A lysine stands on a helix of futalosine hydrolase from Sphingobacterium, offering a binder both a positive charge and a long nonpolar stem, with a leucine and a valine on the neighbouring turns. This enzyme is the target, and a helical minibinder of 77 residues is modelled against it.

Target sequence: MNILVVAATKEEIVHSIPFLEENDVPYLISGVGMVSTTYTLTKALQTNKPDLLIQVGIGGILDTNAALGAVYQIETDEIFELGAEDRKNFISIEQLGFGKHRFTGRAPLLSKRLPEVPKAHGITVNKVHGSEESISRLLSRYNQPVVESMEGSALFFVSEQEQIPALQYRAISNYIEPRNKEMWQIGLAVKNINVFLRELLVHLL

Starting binder sequence: SEEEKAEKLKEIIDKAKKAKNPEDLFQVMTLWTKFAAGSGVGGRNASPELKELAEQVVEAMFEAFDEIMEALEEEDQ

In silico complex, binder last:
């Protein structure tokens, strides 16, 4: 099974790179954001098509009961607020009839079971939520664990277009709250997602 | 109870430190990821003790993986 590991930044997989290189597991540094991720991933897939895409990274979570560092699987990821405003209402691009804004990861056919990992709904944003007003609206919209990233929907979009199975995992670096970077645990989240990635790959390969 | 949560975290830390091979550590990782999401340990309102223990789980797994893989590489040489 040929796996391509995808991460927005080298820093997010820094603890795995020696392992990936020693075991001939290719990885792509896609850049931050949907545009960069869509471009770099699509371009890479024109040369070689793996059997499975695995995206790993960090993210913010809406649920303050979640431990910082905890790993979630993102099964569905949506482009946040792709559509039109009509006064106080938001009309999604799907409701307007112009396409999809939600994409679901397609599981690969595996001889071994994937680990049981808590699930969350992904939202992909161009602006990280940081005001009480916007966060209050976010809380009223979702009644399930929500993990925020800047590139997750692009993975599933490209996965759907290229017909390549994809999995997305994110370790929680912060809560979705008014800007409070002093409480962010990026180092812990990076360590945990790298432990998770390496153990997952040993299990799958 | 908070006492039960702390005991569970200490158990996970011990299992990580005793892991002998990648499969042992994979089982620890699975236990940790499930527990961390559902129990409130390490969350905003968790006690300082629970937060510290949750961080120790991650560090123990991180160290255990490197030790196990180094041992396997030495055996292959």
């Amino acid at each position: 099974m040929n796996i391509l590991v995808v991460a927005a930044t080298k820093e997010e997989i820094v603890h795995s790179i020696p392992f990936l290189e020693e075991n001939d597991v290719p990885y792509l540094i896609s850049g931050v954001g949907m545009v960069s991720t869509t471009y770099t991933l699509t371009k890479a897939l024109q040369t070689n098509k793996p059997d499975l895409l695995i995206q790993v990274g960090i993210g913010g979570i809406l649920d303050t009961n979640a431990a910082l560092g905890a790993v979630y699987q993102i099964e569905t990821d949506e482009i946040f607020e792709l559509g039109a405003e009509d006064r106080k209402n938001f009309i999604s691009i799907e409701q307007l009839g112009f396409g999809k804004h939600r994409f679901t990861g397609r599981a690969p056919l595996l001889s071994k079971r994937l680990p049981e990992v808590p699930k969350a709904h992904g939202i992909t944003v161009n602006k990280v939520h940081g005001s009480e007003e916007s966060i209050s609206r976010l809380l009223s919209r979702y009644n399930q664990p929500v993990v925020e990233s800047m590139e997750g929907s692009a993975l599933f979009f490209v996965s759907e277009q290229e017909q390549i199975p994809a999995l997305q995992y994110r370790a929680i670096s912060n809560y979705i709250e008014p800007r409070n970077k002093e409480m962010w645990q990026i180092g812990l989240a990076v360590k945990n997602i790298n432990v998770f990635l390496r153990e997952l790959l040993v299990h799958l390969l | 109870s908070e006492e039960e949560k702390a005991e569970k975290l200490k158990e996970i830390i011990d299992k990580a430190k005793k892991a002998k091979n990648p499969e042992d550590l994979f089982q620890v990782m699975t236990l940790w990821t499930k527990f961390a999401a559902g129990s409130g340990v390490g969350g905003r309102n968790a006690s300082p003790e629970l937060k510290e223990l949750a961080e120790q789980v991650v560090e123990a797994m991180f160290e255990a993986f490197d030790e196990i893989m180094e041992a396997l590489e030495e055996e292959d040489q």

All structures and outcomes here are computed, so each verdict describes the quality of a predicted interface and rests on no experiment.

At the start, the binder's second and third helices lie against the target helix bearing that lysine, Lys191, along with Leu188 and Val195. The second helix also reaches the target loop from Pro115 to Pro118, and the binder's connecting loop meets target Thr64. Each mutant is made from the current lead, initially the starting binder, and judged against it. All swaps are in the binder.

With p.Thr30Val, in the second helix, the modelled interface deteriorates. Thr30 only grazes target Pro115 and Glu116, and valine, with a methyl in place of the hydroxyl, grazes Glu116 alone. The binder also shifts: its Pro22, Leu25 and Phe26 give up contacts with target Val202, Glu199 and His203, respectively, for Arg198, Val195 and Phe196. The faint contacts at position 30 do not explain the decline, and the swap is dropped.

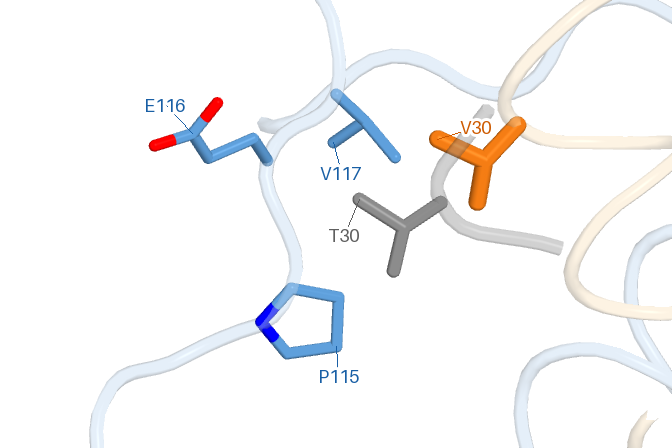
The p.Thr30Val swap beside target Pro115, Glu116 and Val117, with the old side chain gray, the new one orange and target residues blue. Only one of the repeated predictions is pictured each time, with dashes for its possible hydrogen bonds; a bond that most other predictions lack is treated as absent in the text.

The swap p.Lys34Leu, a turn further along, also makes the modelled interface deteriorate. Lys34 forms a salt bridge with target Glu116, whereas leucine merely brushes Glu116 and Pro118, and the binder shifts as before. Losing the charge pair with little packing in return is the likely cost, so Lys34 stays.

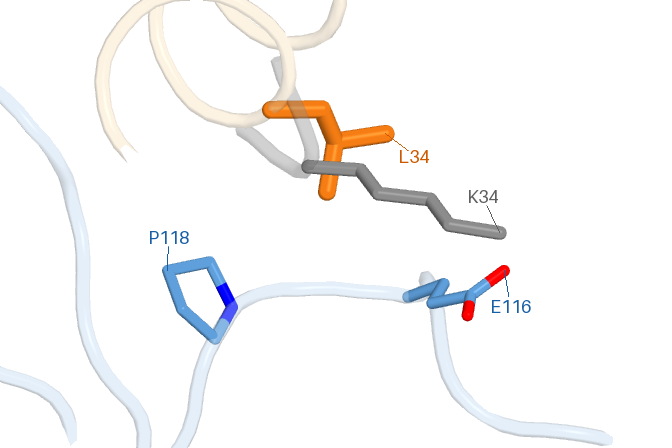
The p.Lys34Leu swap beside target Glu116 and Pro118.

When p.Met29Ile and p.Phe62Glu are made together, the modelled interface improves greatly. In the second helix, Met29 lies against target Phe196 and Glu199, while the shorter, branched Ile29 rests on Asn192 and Val195. In the third, Phe62 contacts target His15, Lys191 and Val195, while Glu62 leans on Leu188 and forms a salt bridge with Lys191.

The binder settles into a shifted pose in which its Phe65 occupies the patch that Phe62 has left. Its Pro22, Leu25 and Phe26 change partners just as in the earlier mutants, so that exchange alone cannot account for the gain. A compact side chain on the target helix and an acid beside the lysine may both help, but their shares cannot be separated. This mutant becomes the current lead.

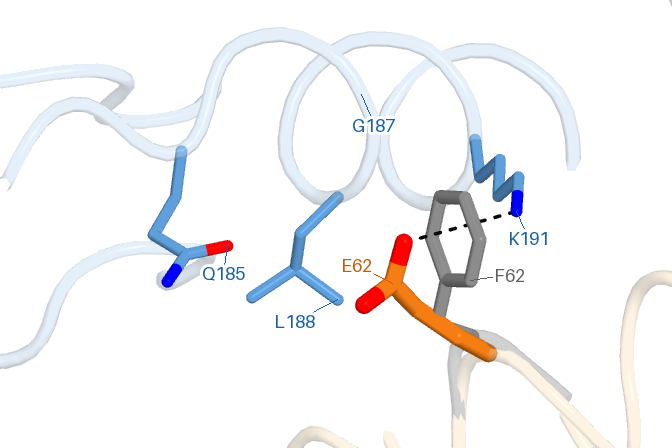
The p.Phe62Glu swap near target Leu188 and Lys191, with the old binder laid onto the new pose.

Combining p.Trp32Val with p.Glu62Phe makes the modelled interface deteriorate severely. In the current lead, Trp32 of the second helix rests on target Ala67 and donates a hydrogen bond to the backbone of Leu68, while binder Glu62 pairs with target Lys191. The mutant cannot be placed reliably on the target, so its contacts are unknown. Loss of the large ring, loss of the acid or both could be responsible, and neither swap is kept.

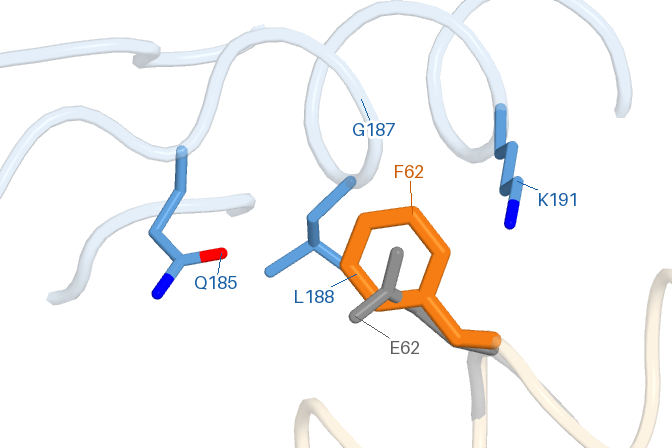
The p.Glu62Phe swap near target Leu188 and Lys191, with the mutant laid onto the earlier design's pose.

The pair p.Glu23Lys and p.Arg44Leu leaves the modelled interface about the same. Position 23, in the second helix, hardly reaches target Glu199 with either charge. In the binder's loop, Leu44 loses the arginine's salt bridge to target Glu177 but retains the packing against Thr64 and Tyr175 and the main-chain hydrogen bond with Thr64. That bridge therefore seems dispensable, unless the swaps offset each other. The current lead stands.

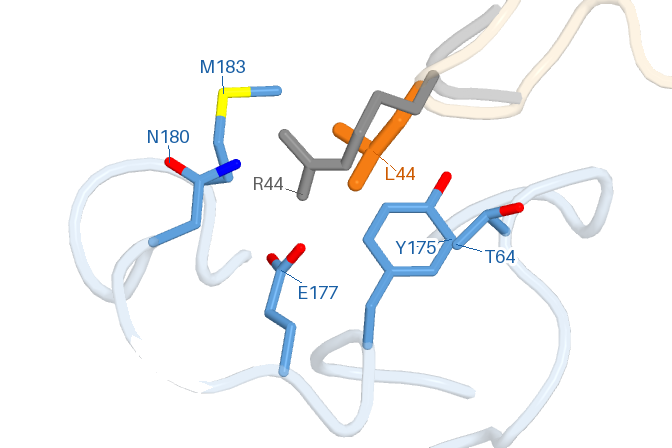
The p.Arg44Leu swap among target Thr64, Tyr175 and Glu177.

With p.Ile29Tyr, the modelled interface deteriorates sharply. Tyrosine still meets target Asn192 and Val195, but binder Trp32 loses its hydrogen bond to target Leu68, and binder Thr33 gains a contact with target Val117. The contacts offer no clear cause, though the bulky ring may fit poorly where the helices approach each other and so disturb its neighbours. Ile29 is retained.

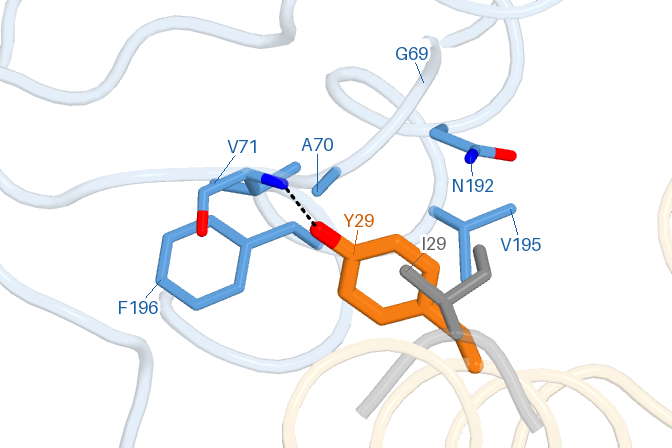
The p.Ile29Tyr swap among target Val71, Asn192, Val195 and Phe196.

A large deterioration of the modelled interface accompanies p.Phe65Gln, in the third helix. The phenyl ring lies against target His15, Lys191 and Val195. Glutamine keeps only Lys191 of these and adds a hydrogen bond to Asn192, while binder Glu62 loses its salt bridge. A new polar bond apparently cannot make up for the lost ring packing and charge pair, and the swap is discarded.

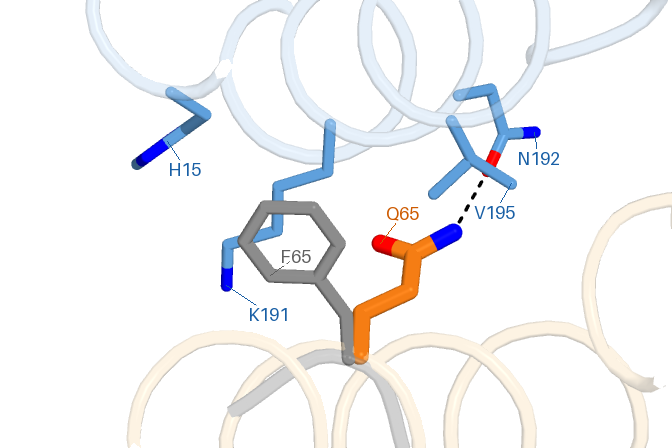
The p.Phe65Gln swap among target His15, Lys191, Asn192 and Val195.

After p.Asn45Lys, in the binder's loop, the modelled interface is essentially unchanged. Asparagine skims target Thr64 and Asn65, and lysine skims only Asn65. Binder Ala37 also slips off target Pro118, at no evident cost. Position 45 seems too peripheral for an added charge to matter, and the current lead is kept.

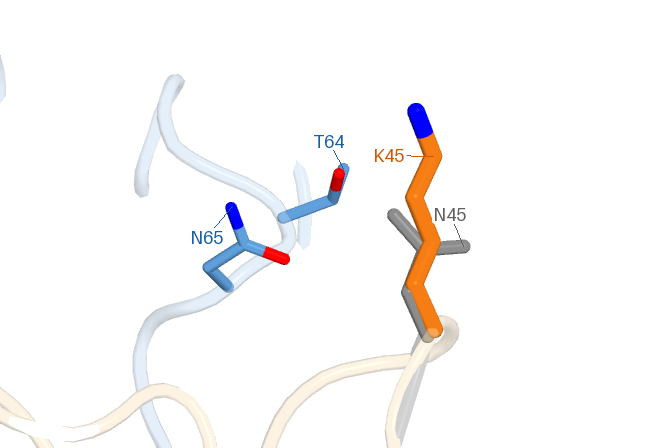
The p.Asn45Lys swap beside target Thr64 and Asn65.

In the p.Phe65Ser mutant, the modelled interface deteriorates steeply. The small serine touches target Lys191 but loses the ring's contacts with His15 and Val195, and binder Ala37 leaves target Pro118. New contacts appear elsewhere: binder Met69 and Leu72 reach target His15 and Arg198, respectively, and binder Glu23 makes a backbone hydrogen bond to target Glu199. These evidently do not replace the ring, so Phe65 remains.

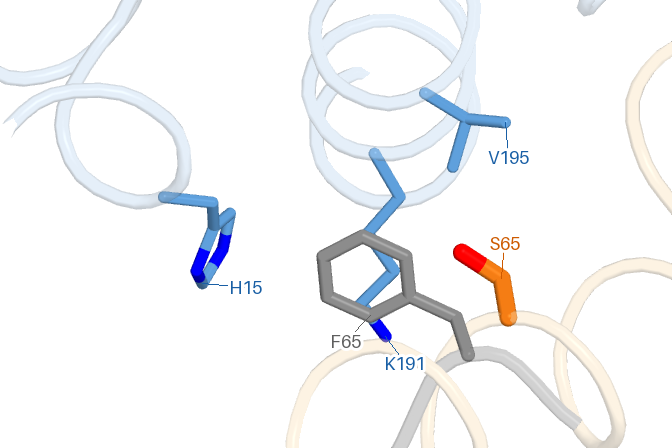
The p.Phe65Ser swap facing target His15, Lys191 and Val195.

Shortening a third-helix side chain by p.Met61Ala causes the modelled interface to deteriorate. Met61 lies against target Leu188, whereas alanine makes no lasting contact with the target. The hydrogen bond from binder Trp32 disappears as well. Uncovering part of a nonpolar leucine is the simplest explanation, and the methionine is kept.

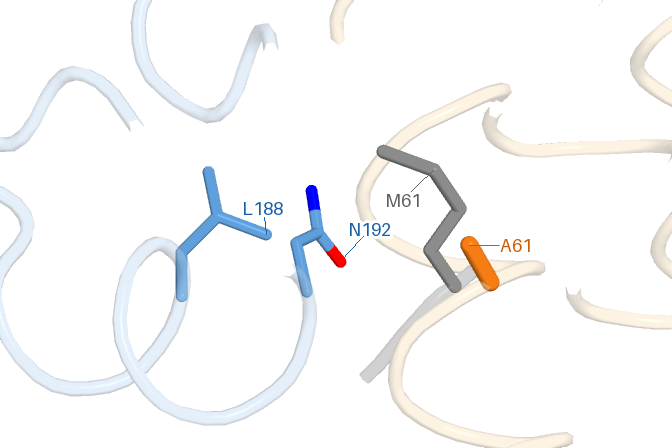
The p.Met61Ala swap beside target Leu188 and Asn192.

With p.Lys5Asn and p.Trp32Tyr together, the modelled interface holds steady. Position 5, in the first helix, has no persistent contact with the target in either form. Tyr32 rests on target Ala67 as tryptophan does, but lacks the hydrogen bond to Leu68. This suggests that the packing suffices, and that losing this bond is not the main reason the Tyr29 and Ala61 mutants decline. Neither swap is adopted.

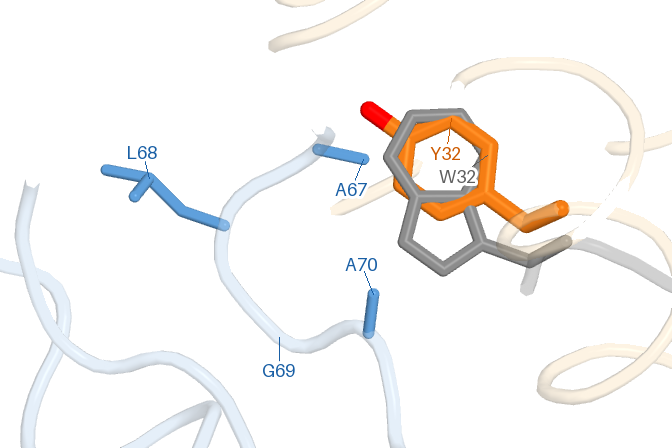
The p.Trp32Tyr swap along target residues Ala67 to Ala70.

The mutant carrying p.Ala37Leu and p.Phe65Tyr sees its modelled interface deteriorate. In the second helix, Leu37 keeps alanine's contact with target Pro118 and adds Tyr72, while binder Tyr65 preserves the ring's contacts with target His15, Lys191 and Val195. No lost contact explains the result. The leucine could be too bulky or the new hydroxyl poorly accommodated, but neither is tested alone, and both swaps are dropped.

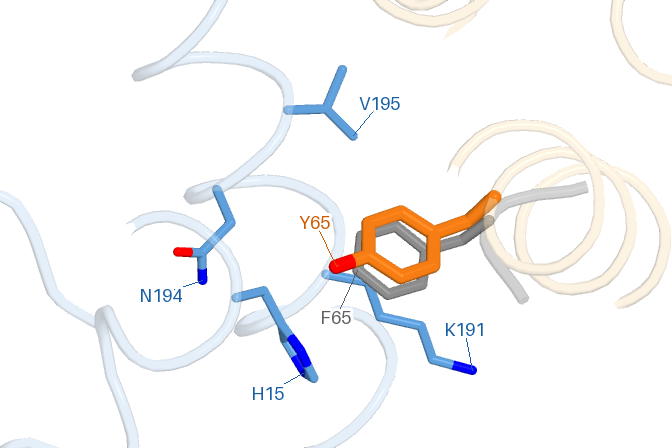
The p.Phe65Tyr swap among target His15, Lys191, Asn194 and Val195.

The swap p.Leu72Met makes no appreciable difference to the modelled interface. Near the end of the third helix, either side chain only grazes target Arg198. Exchanging similar nonpolar residues at the rim would be expected to matter little, and Leu72 stays.

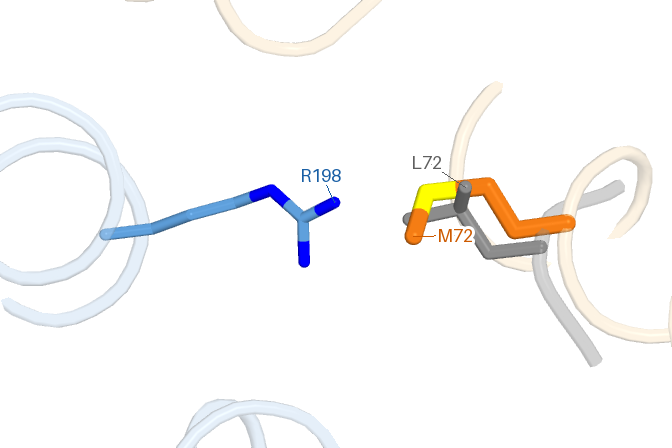
The p.Leu72Met swap beside target Arg198.

When p.Trp32Tyr is paired with p.Asn45Arg, the modelled interface stays level. Tyrosine again covers target Ala67 without bonding to Leu68. Arg45 lies against target Asn65 more fully than the asparagine does, yet the extra contact brings no visible benefit. Both positions appear tolerant of these substitutions, and the current lead is unchanged.

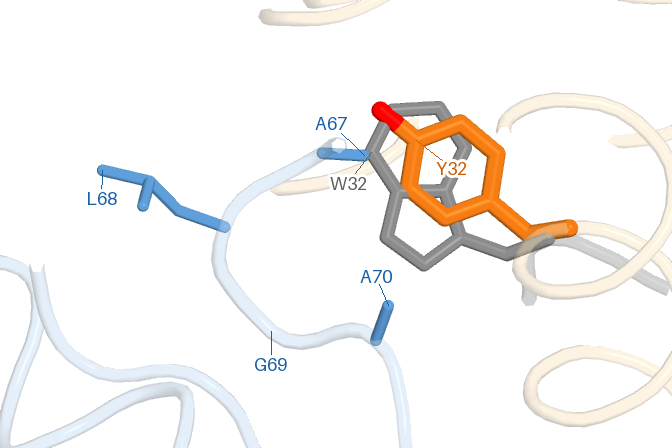
The p.Trp32Tyr swap beside target Ala67, Leu68, Gly69 and Ala70.

With p.Phe65His, the modelled interface remains much as it is. The imidazole keeps contact with target His15 and Lys191, though not with Val195. Binder Ile29 gains target Val71, binder Glu62 adds packing against target Lys191, and binder Ala37 loses target Pro118. Set beside glutamine and serine, histidine suggests that a flat ring reaching target His15 matters more here than being strictly nonpolar. Phe65 is carried on.

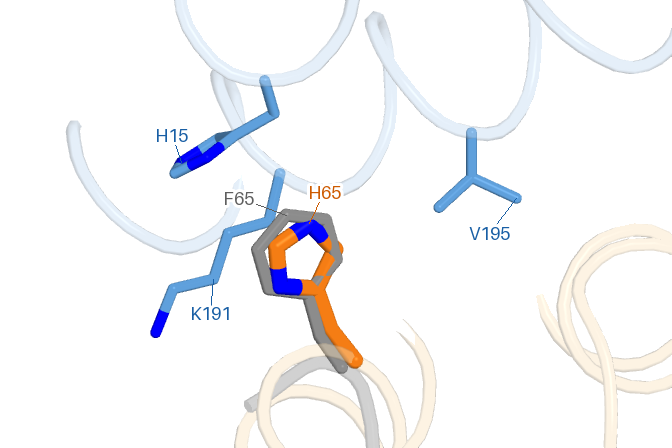
The p.Phe65His swap facing target His15, Lys191 and Val195.

The swap p.Thr33Ser removes a methyl group from the second helix, and the modelled interface improves greatly. Serine does what threonine does, fitting against target Ala70, Val71 and Pro118 and hydrogen-bonding to the backbone of Val71. The differences lie nearby: binder Thr30 now settles against target Val117 and Phe196, while binder Trp32 gives up its bond to target Leu68. Plausibly the smaller side chain lets the helix sit closer without sacrificing its bond to the target strand. This mutant becomes the current lead.

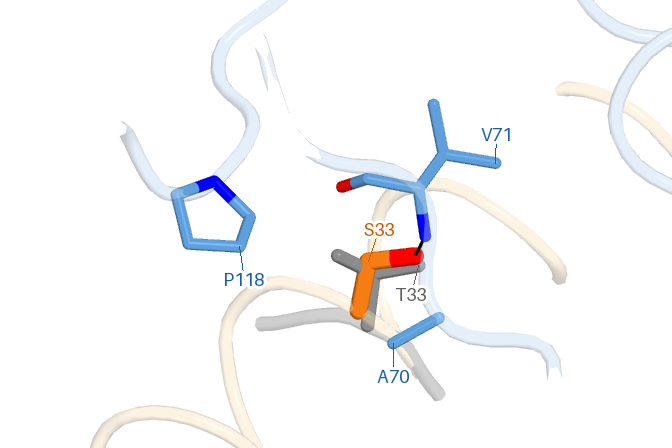
The p.Thr33Ser swap among target Ala70, Val71 and Pro118.

On adding p.Pro22Gln and p.Phe65Gln, the modelled interface deteriorates. At the start of the second helix, Gln22 meets target Arg198 and Glu199 just as proline does. Gln65 again keeps target Lys191 and trades His15 and Val195 for a hydrogen bond to Asn192. Binder Met69 picks up target His15, but the salt bridge from binder Glu62 is lost. The earlier lone glutamine swap points to position 65 as the likelier cause, without clearing position 22. Neither swap is kept.

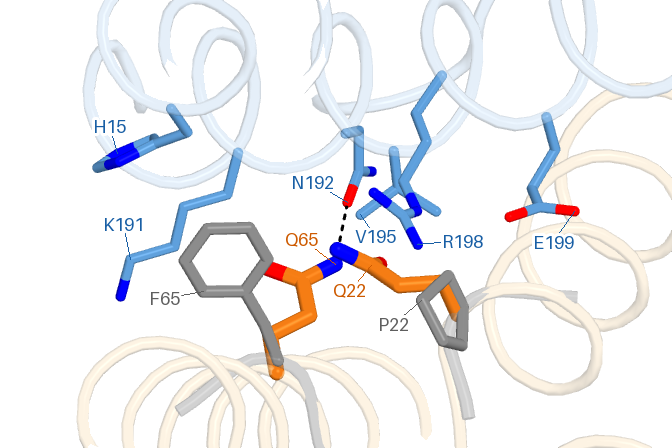
The p.Phe65Gln and p.Pro22Gln swaps with target His15, Lys191, Asn192, Val195, Arg198 and Glu199.

With p.Phe65Met, the modelled interface deteriorates. Methionine holds on to target Lys191 and Val195 and adds Asn192, but leaves His15. Binder Met69 and Ile29 gain target His15 and Val71, respectively, while binder Glu62 loses its salt bridge. A flexible nonpolar chain thus seems an incomplete substitute for a ring, which may also help position the target lysine beside the glutamate. The swap is discarded.

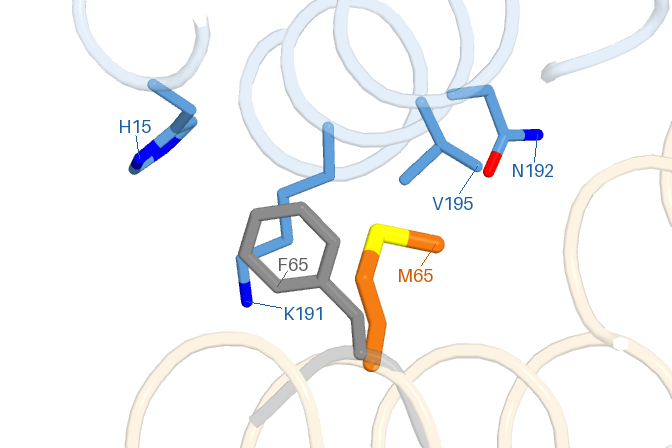
The p.Phe65Met swap among target His15, Lys191, Asn192 and Val195.

The best design overall carries p.Met29Ile, p.Thr33Ser and p.Phe62Glu. Its modelled interface is greatly improved over the starting one and is predicted with confidence.

Final binder sequence: SEEEKAEKLKEIIDKAKKAKNPEDLFQVITLWSKFAAGSGVGGRNASPELKELAEQVVEAMEEAFDEIMEALEEEDQ

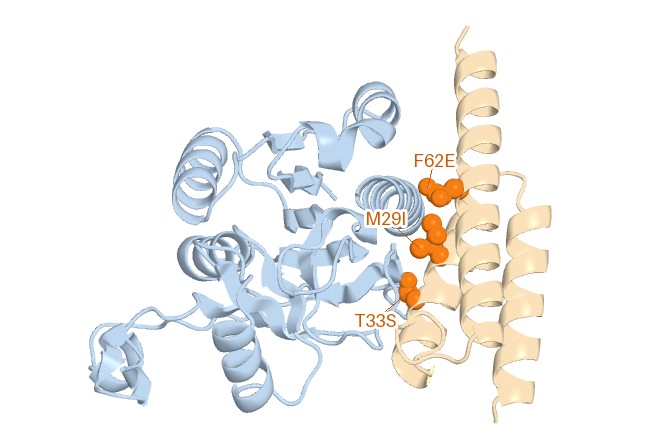
The whole final complex, with the target pale blue, the binder pale orange and the side chains that differ from the start shown as orange spheres.

The predictions favor a binder that meets both the charge and the nonpolar surroundings of target Lys191. On the binder's third helix, Glu62 and Asp66 pair with the lysine, Val58 lies against target Leu188, and methionine is preferred to alanine at 61. Position 65 calls for a flat ring against target His15 and Lys191. Phenylalanine or histidine serves, glutamine, serine and methionine fall short, and tyrosine remains unresolved.

On the second helix, the predictions favor a close fit: compact isoleucine at 29 against target Asn192 and Val195, small serine at 33 bonded to the backbone of target Val71, and lysine at 34 opposite target Glu116. Ile29 and Glu62 earn their gain only as a pair. Tryptophan or tyrosine suits binder position 32, and positions 5, 23, 44, 45 and 72 tolerate the swaps tried. The changes to avoid are a bulky ring at 29, valine at 30 or leucine at 34 (both tested only in the starting binder), removing the ring at 32 together with the acid at 62, and giving up the ring at 65.